The target is glycine cleavage system H protein from Latilactobacillus: MSNNDYFWTEEIAASIRRIGLTKGAQNEFGLIKFVDVPVEGQKMALDMPLVAIEAEKMVQELDSPLAGELVNVNTDLADNPELLNADNEKDAWIADIRISDN

The starting design is an 86-residue minibinder: SEEVEEIREEYEKKFERLKRRAIGEGKPETPEDLELSRIWLEGLEELLRRYAEAKERGASDAELMEILRQIWWHTFLVALAMRLLR

Predicted complex (target, then binder):
């Protein structure tokens, strides 16, 4: 499964995309036990890590599918890693990123 | 600098949160946890020194972002080590 298959993206406002973990990734990784995310305001490049995960089947950082500036992060993930295994895929969101054509 | 102190404060808060998650809320730190915390702090200080020096040199945004990535990964890995020793 390619890195782009691990994440879903959704336009939530002009030039702002929400990024979350797909059910496919959740199924591949198993129970997610320990998680961290970058800080809000951080500039992201492609192939720069968006999330660090320890799960039943792996420990790794997953590279961001989009470049831009993080305008919102799900800070609940560190205390509640099970949110990334949520039954509703949209509840497994990680960050909102402002993409720019400038 | 003000920016370096902001980064330090942010990562001190992040590490404390991750450490409490790794160890368990309300549980005392073991001698191993204290040693890992010391290792984390030493690594943070070195990376912040590199960041400050790079900033003073006028380093590219890409170089600065790489140092920040190393701070983030170091912080996560040390906290994870505390978790895995359990």
């Amino acid at each position: 499964m390619s890195n782009n298959d691990y994440f879903w993206t959704e336009e939530i406002a002009a030039s702002i995309r929400r990024i979350g973990l797909t059910k496919g990734a959740q199924n591949e990784f198993g129970l997610i036990k320990f998680v961290d995310v970058p800080v809000e305001g951080q500039k992201m490049a492609l192939d720069m890590p968006l999330v660090a995960i320890e799960a039943e089947k792996m420990v790794q950082e997953l590279d961001s599918p989009l470049a831009g500036e993080l305008v919102n992060v799900n800070t609940d993930l560190a205390d509640n890693p099970e949110l990334l295994n949520a039954d509703n895929e949209k509840d497994a969101w990680i960050a909102d990123i402002r993409i720019s054509d400038n | 600098s003000e920016e370096v102190e902001e980064i330090r404060e942010e990562y001190e808060k992040k590490f404390e949160r991750l450490k409490r998650r790794a160890i368990g809320e309300g549980k005392p730190e073991t001698p191993e946890d204290l040693e890992l915390s010391r290792i984390w702090l030493e690594g943070l200080e070195e990376l912040l020194r590199r960041y400050a020096e790079a900033k003073e040199r006028g380093a590219s945004d890409a170089e600065l972002m790489e140092i920040l990535r190393q701070i983030w990964w170091h912080t996560f890995l040390v906290a994870l080590a505390m978790r895995l020793l359990r």

The site lies mostly on target strands, where hydrophobic Phe34, Ala52 and Val59 sit among acidic Asp36, Glu54 and Glu61. Binder helices 1 and 3 face it. All structures and binding outcomes here are computed rather than measured. Each candidate adds binder mutations to the working design, the best so far.

Problem: Does Arg21→Tyr + Leu84→Lys weaken or strengthen binding to the target?

Solution: It greatly weakens predicted binding, leaving no reliable pose. In helix 1, Arg21 lies against target Phe34, Asp79 and Pro81, while Leu84 in helix 3 only grazes target Glu54. Tyrosine may suit the acidic surroundings less well than arginine.

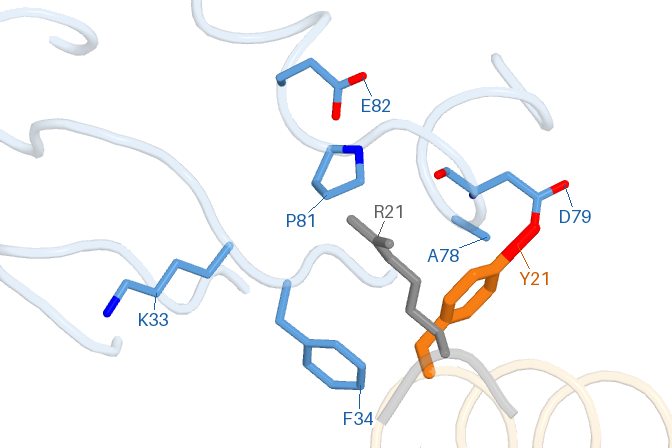
Arg21→Tyr near target Phe34, Asp79 and Pro81, with the old side chain gray, the new one orange and target residues blue. Throughout, dashed lines are the polar contacts of just the one model drawn; the text counts only contacts that most of the models share.

Problem: Would Lys14→Arg + Leu18→Pro disrupt binding?

Solution: Yes, modelled binding is severely disrupted, with no dependable placement. Lys14 forms a salt bridge with target Asp36, and Leu18 rests on target Phe34 and Asp36. Arginine keeps the charge, but proline probably distorts helix 1.

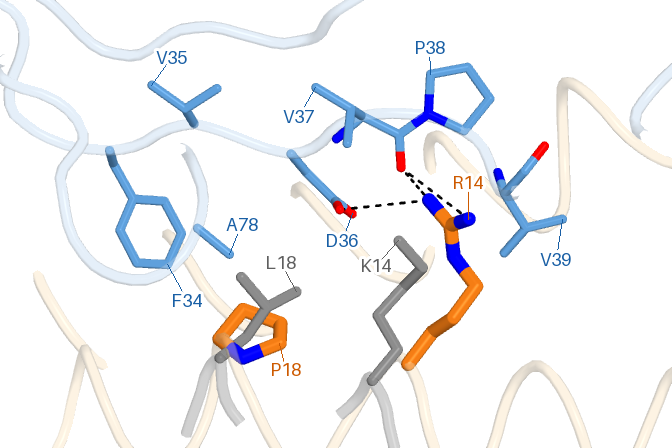
Lys14→Arg + Leu18→Pro beside target Phe34, Asp36 and Val37.

Problem: If the Arg17→His + Leu80→His variant were made, would it lose grip?

Solution: Yes, its predicted grip would loosen. His17 gains a contact with target Ala78. His80 hydrogen-bonds to target Glu54 but gives up leucine's contact with target Phe34, perhaps a poor exchange for hydrophobic packing.

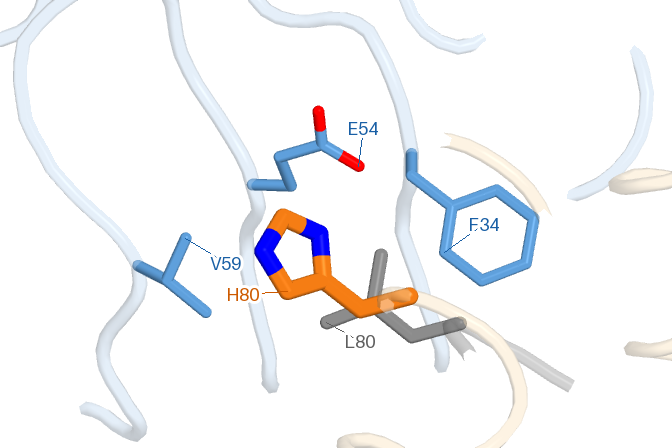
Leu80→His among target Phe34, Glu54 and Val59.

Problem: Could Lys14→Ile + Trp72→Thr cost the binder some of its grip?

Solution: Yes, the computed grip loosens sharply and the pose becomes uncertain. In helix 3, Trp72 hydrogen-bonds to target Asp36 and covers target Val37, Pro38, Pro49, Val51 and Ala52. Threonine is likely too small for this patch, and isoleucine cannot keep Lys14's salt bridge.

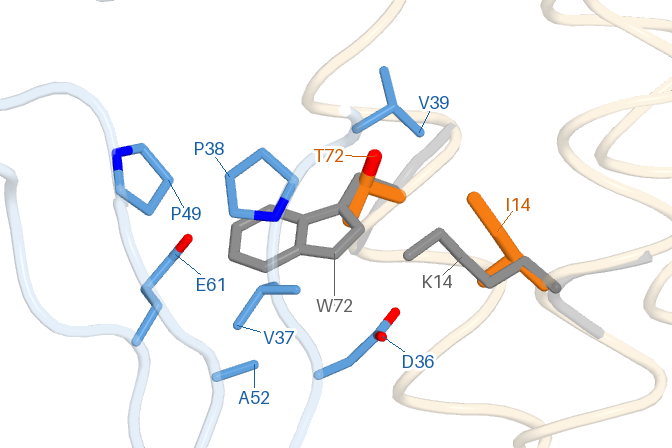
Lys14→Ile + Trp72→Thr laid onto the working design's pose, near target Asp36, Val37 and Pro49.

Problem: Does Trp72→Met + Phe76→Tyr weaken or strengthen binding?

Solution: It weakens modelled binding greatly, and no trustworthy complex emerges. Methionine lacks tryptophan's broad ring and hydrogen-bond donor. Phe76 sits against target Phe34, Val35, Asp36, Ala52 and Ile53, where an added hydroxyl may not fit.

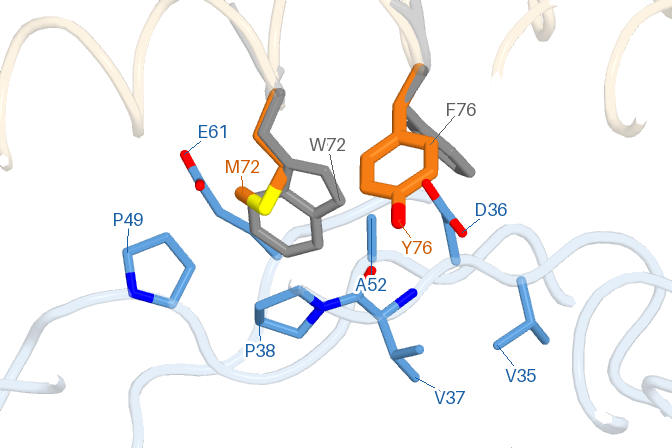
Trp72→Met + Phe76→Tyr laid onto the working design's pose, near target Val35, Asp36 and Ala52.

Problem: Would Trp72→Lys + Arg83→Leu disrupt binding?

Solution: Yes, severe disruption is predicted, without a settled pose. Lysine would bring charge into Trp72's largely hydrophobic patch. Arg83 touches target Lys33 and Phe34 and makes a salt bridge with target Glu54, which leucine cannot form.

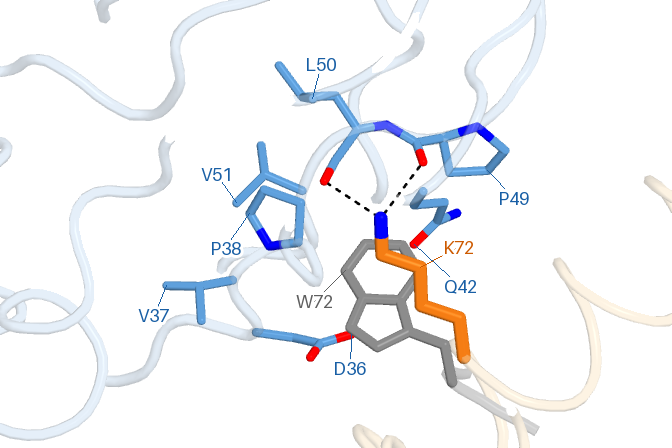
Trp72→Lys beside target Asp36, Pro38 and Pro49.

Problem: If the Ala22→Ile + Leu84→Val variant were made, would it lose grip?

Solution: Yes, its expected grip would loosen greatly, leaving its placement unclear. Ala22 meets target Phe34, and isoleucine may crowd that ring. Leu84 is marginal to the interface, though valine is less suited to a helix.

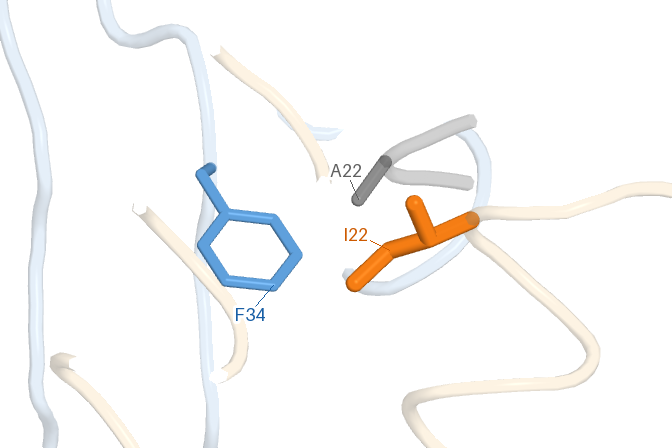
Ala22→Ile next to target Phe34.

Problem: Could Tyr51→Trp + Leu80→Val cost the binder some grip?

Solution: No, the predicted grip tightens greatly, and this becomes the working design. Position 51, in helix 2, has no stable target contact before or after. Val80 keeps target Phe34 and Glu54 but releases target Val59, which binder Trp73 now reaches. Binder Arg69 gains a salt bridge with target Asp63, while helix 1 loses some contacts. A smaller residue at 80 may let helix 3 settle differently, or Trp51 may act through the binder's fold.

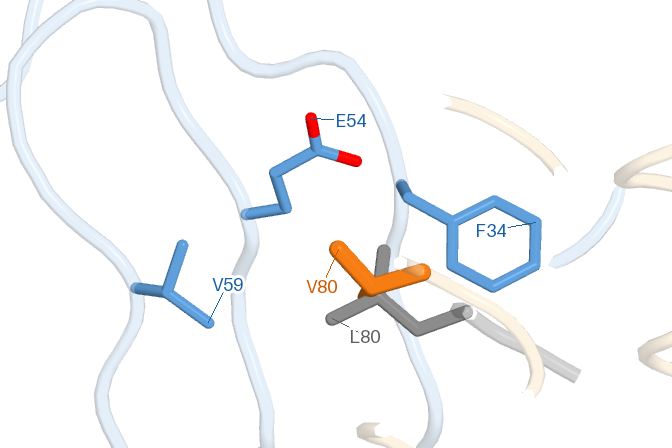
Leu80→Val among target Phe34, Glu54 and Val59.

Problem: Does Leu18→Ile + Leu77→His weaken or strengthen binding?

Solution: It weakens computed binding sharply, with no reliable docking. Isoleucine branches closer to the backbone than Leu18 and may fit target Phe34 and Asp36 poorly. Histidine also adds polarity where Leu77 brushes target Val59.

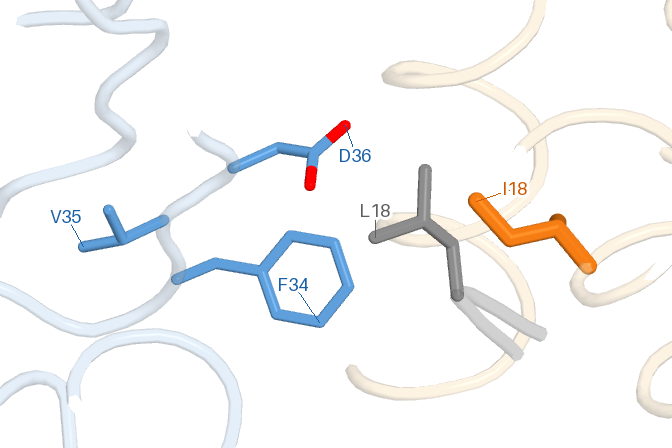
Leu18→Ile laid onto the working design's pose, near target Phe34, Val35 and Asp36.

Problem: Would Arg17→Tyr + Phe76→Asn disrupt binding?

Solution: Yes, predicted binding is badly disrupted and the pose is unresolved. Arg17 has no lasting target contact, so the likelier cause is replacing Phe76's ring with a small polar group at the centre of the site.

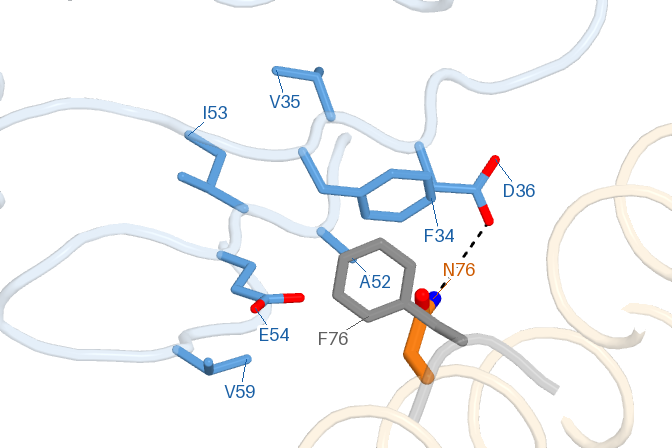
Phe76→Asn facing target Phe34, Val35, Ala52 and Ile53.

Problem: If the Arg69→Met + Trp73→Phe variant were made, would it lose grip?

Solution: No, its modelled grip would tighten, and both mutations join the working design. Met69 gives up salt bridges with target Glu61 and Asp63, keeps target Pro49 and adds target Met48. Phe73 retains target Gln60 and Glu61 but leaves Val59. Hydrophobic contact with the loop may offset the lost charge pairs, and the smaller ring may fit more easily.

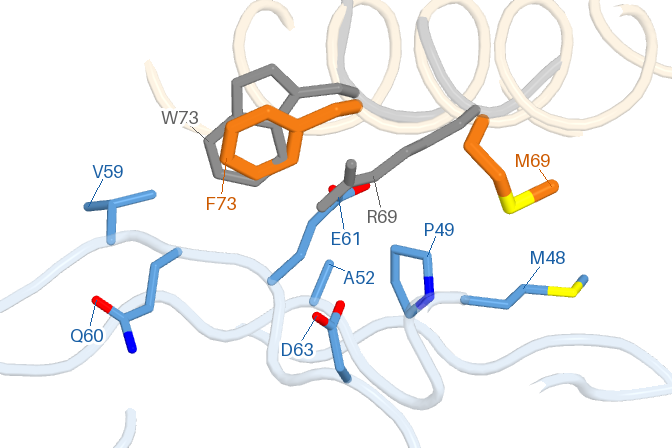
Arg69→Met + Trp73→Phe near target Met48, Pro49, Gln60 and Glu61.

Problem: Could Trp72→Tyr + Leu77→Trp cost the binder some grip?

Solution: Yes, the predicted grip loosens drastically, with no convincing pose. Even aromatic tyrosine may fail to reproduce Trp72's reach and its hydrogen bond to target Asp36. Tryptophan at 77 may also crowd target Val59.

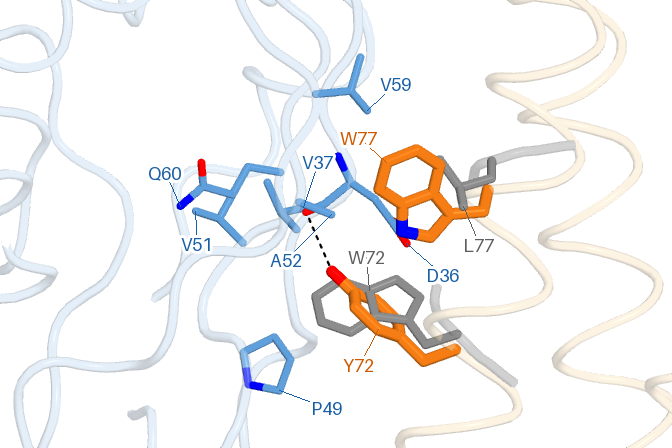
Trp72→Tyr + Leu77→Trp near target Asp36, Pro49 and Val59.

Problem: Does Arg21→Trp + Met65→Tyr weaken or strengthen binding?

Solution: It weakens predicted binding. Trp21 keeps target Phe34 but loses Ala78. Tyr65 keeps target Met48, adding target Gln42 and a hydrogen bond to the target's Lys43 backbone. Helix 1 gains target Val39, but binder Leu18, Ala22 and Phe76 lose contacts along the target's Phe34 strand. Gains at the rim seem not to repay central losses.

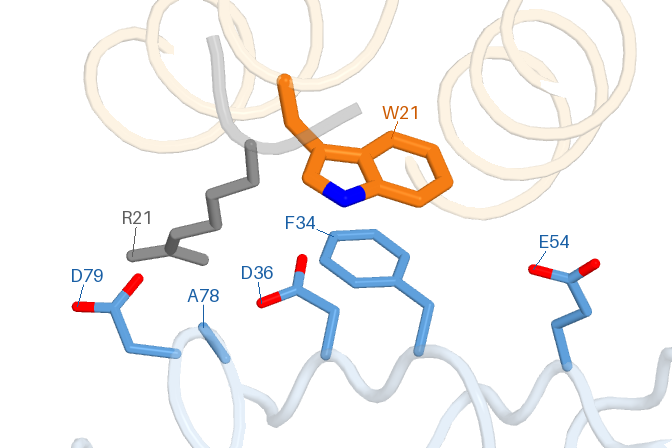
Arg21→Trp beside target Phe34, Ala78 and Asp79.

Problem: Would Glu56→Arg + Met69→Arg disrupt binding?

Solution: No, computed binding looks about the same, and the working design stays. Position 56, in helix 2, has no steady target contact either way. Arg69 trades target Met48 for a salt bridge with target Asp63 and a hydrogen bond to the target's Asp47 backbone. This hints that Phe73 mattered more than Met69 in their joint gain.

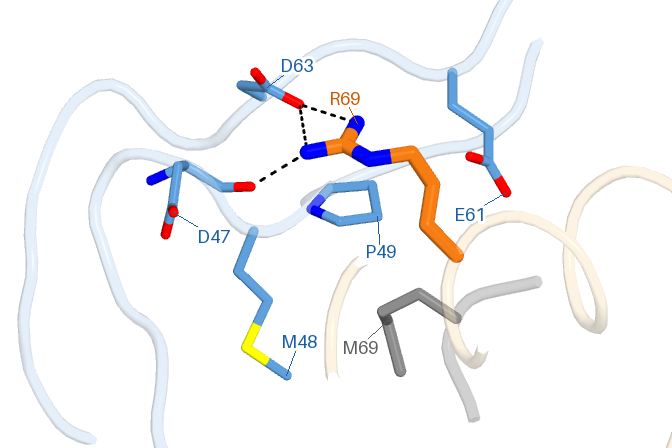
Met69→Arg near target Asp47, Met48, Pro49 and Asp63.

Problem: If the Phe73→Tyr + Leu77→Phe variant were made, would it lose grip?

Solution: Yes, its predicted grip would loosen greatly. Tyr73 loses target Gln60 but stays against target Glu61, adding a backbone hydrogen bond. Phe77 loses leucine's light touch on target Val59. These modest changes do not explain so large a drop.

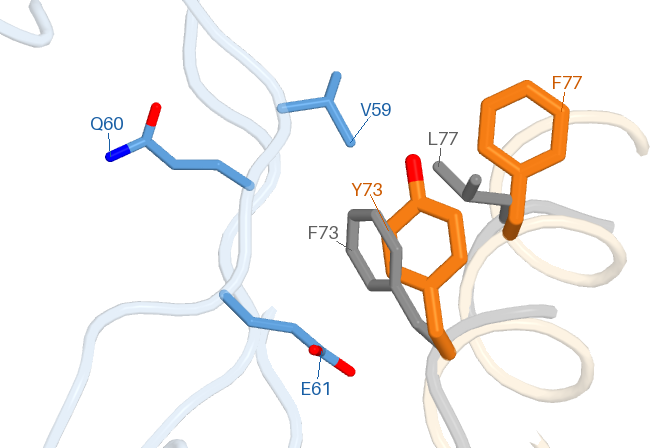
Phe73→Tyr + Leu77→Phe along target Val59, Gln60 and Glu61.

Problem: Could Val80→Arg + Arg83→Ser cost the binder some grip?

Solution: Yes, the modelled grip loosens severely, leaving no credible pose. Both original residues meet target Glu54. Serine cannot keep the salt bridge, and arginine at 80 may be too bulky to take it over.

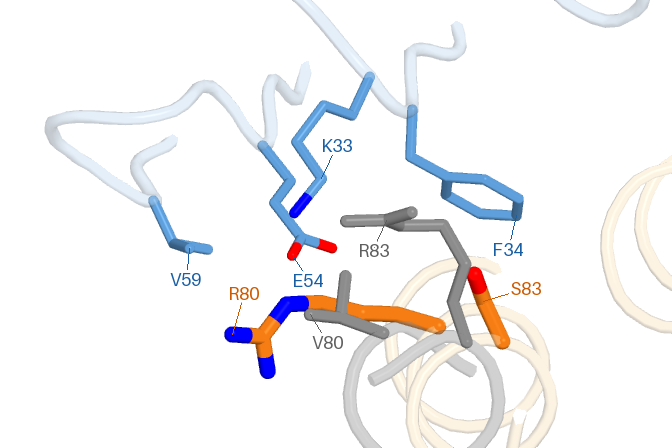
Val80→Arg + Arg83→Ser near target Lys33, Phe34 and Glu54.

Problem: Does Ala22→Ile + Val80→Tyr weaken or strengthen binding?

Solution: It greatly weakens predicted binding, and the placement is uncertain. Both mutations enlarge small residues, Ala22 against target Phe34 and Val80 against target Glu54, so crowding is plausible at either.

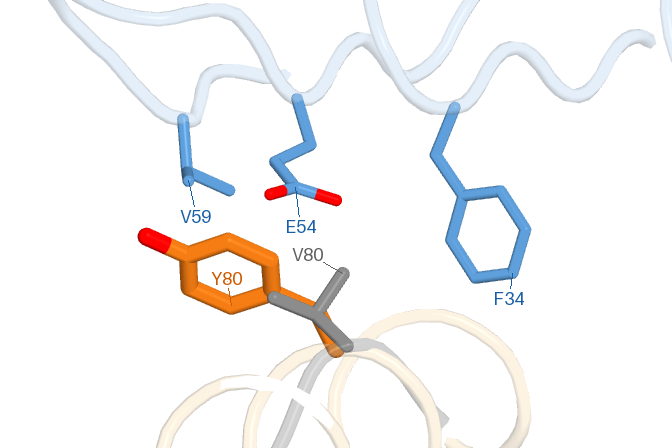
Val80→Tyr among target Phe34, Glu54 and Val59.

The best design overall carries Tyr51→Trp + Arg69→Met + Trp73→Phe + Leu80→Val. Its interface is confidently modelled, and it is predicted to bind far better than the start.

Its sequence is: SEEVEEIREEYEKKFERLKRRAIGEGKPETPEDLELSRIWLEGLEELLRRWAEAKERGASDAELMEILMQIWFHTFLVAVAMRLLR

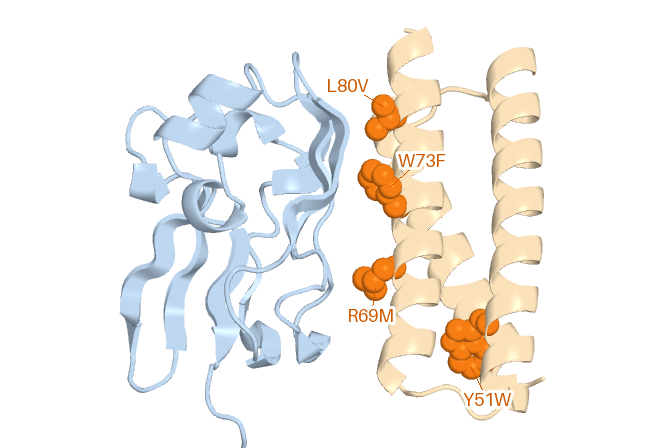
The final complex, with the target pale blue, the binder pale orange and side chains that differ from the start as orange spheres.

Because the mutations come in pairs, preferences at single positions are inferences. The predictions favor an aromatic centre on binder helix 3: Trp72 covering the target's Pro38 and Pro49 patch while bonding to target Asp36, and Phe76 spanning the strands. Around target Phe34 they favor binder Leu18, Arg21 and small Ala22, with Ala79 alongside. Binder Lys14 and Arg83 supply positive charges for target Asp36 and Glu54.

They also favor compact valine at binder position 80, together with Trp51, and phenylalanine at 73, while 69 appears to accept methionine or arginine. They disfavor replacing Trp72 or Phe76, putting proline in helix 1, adding bulk at 22 or 80, and placing rings at 21 or 77.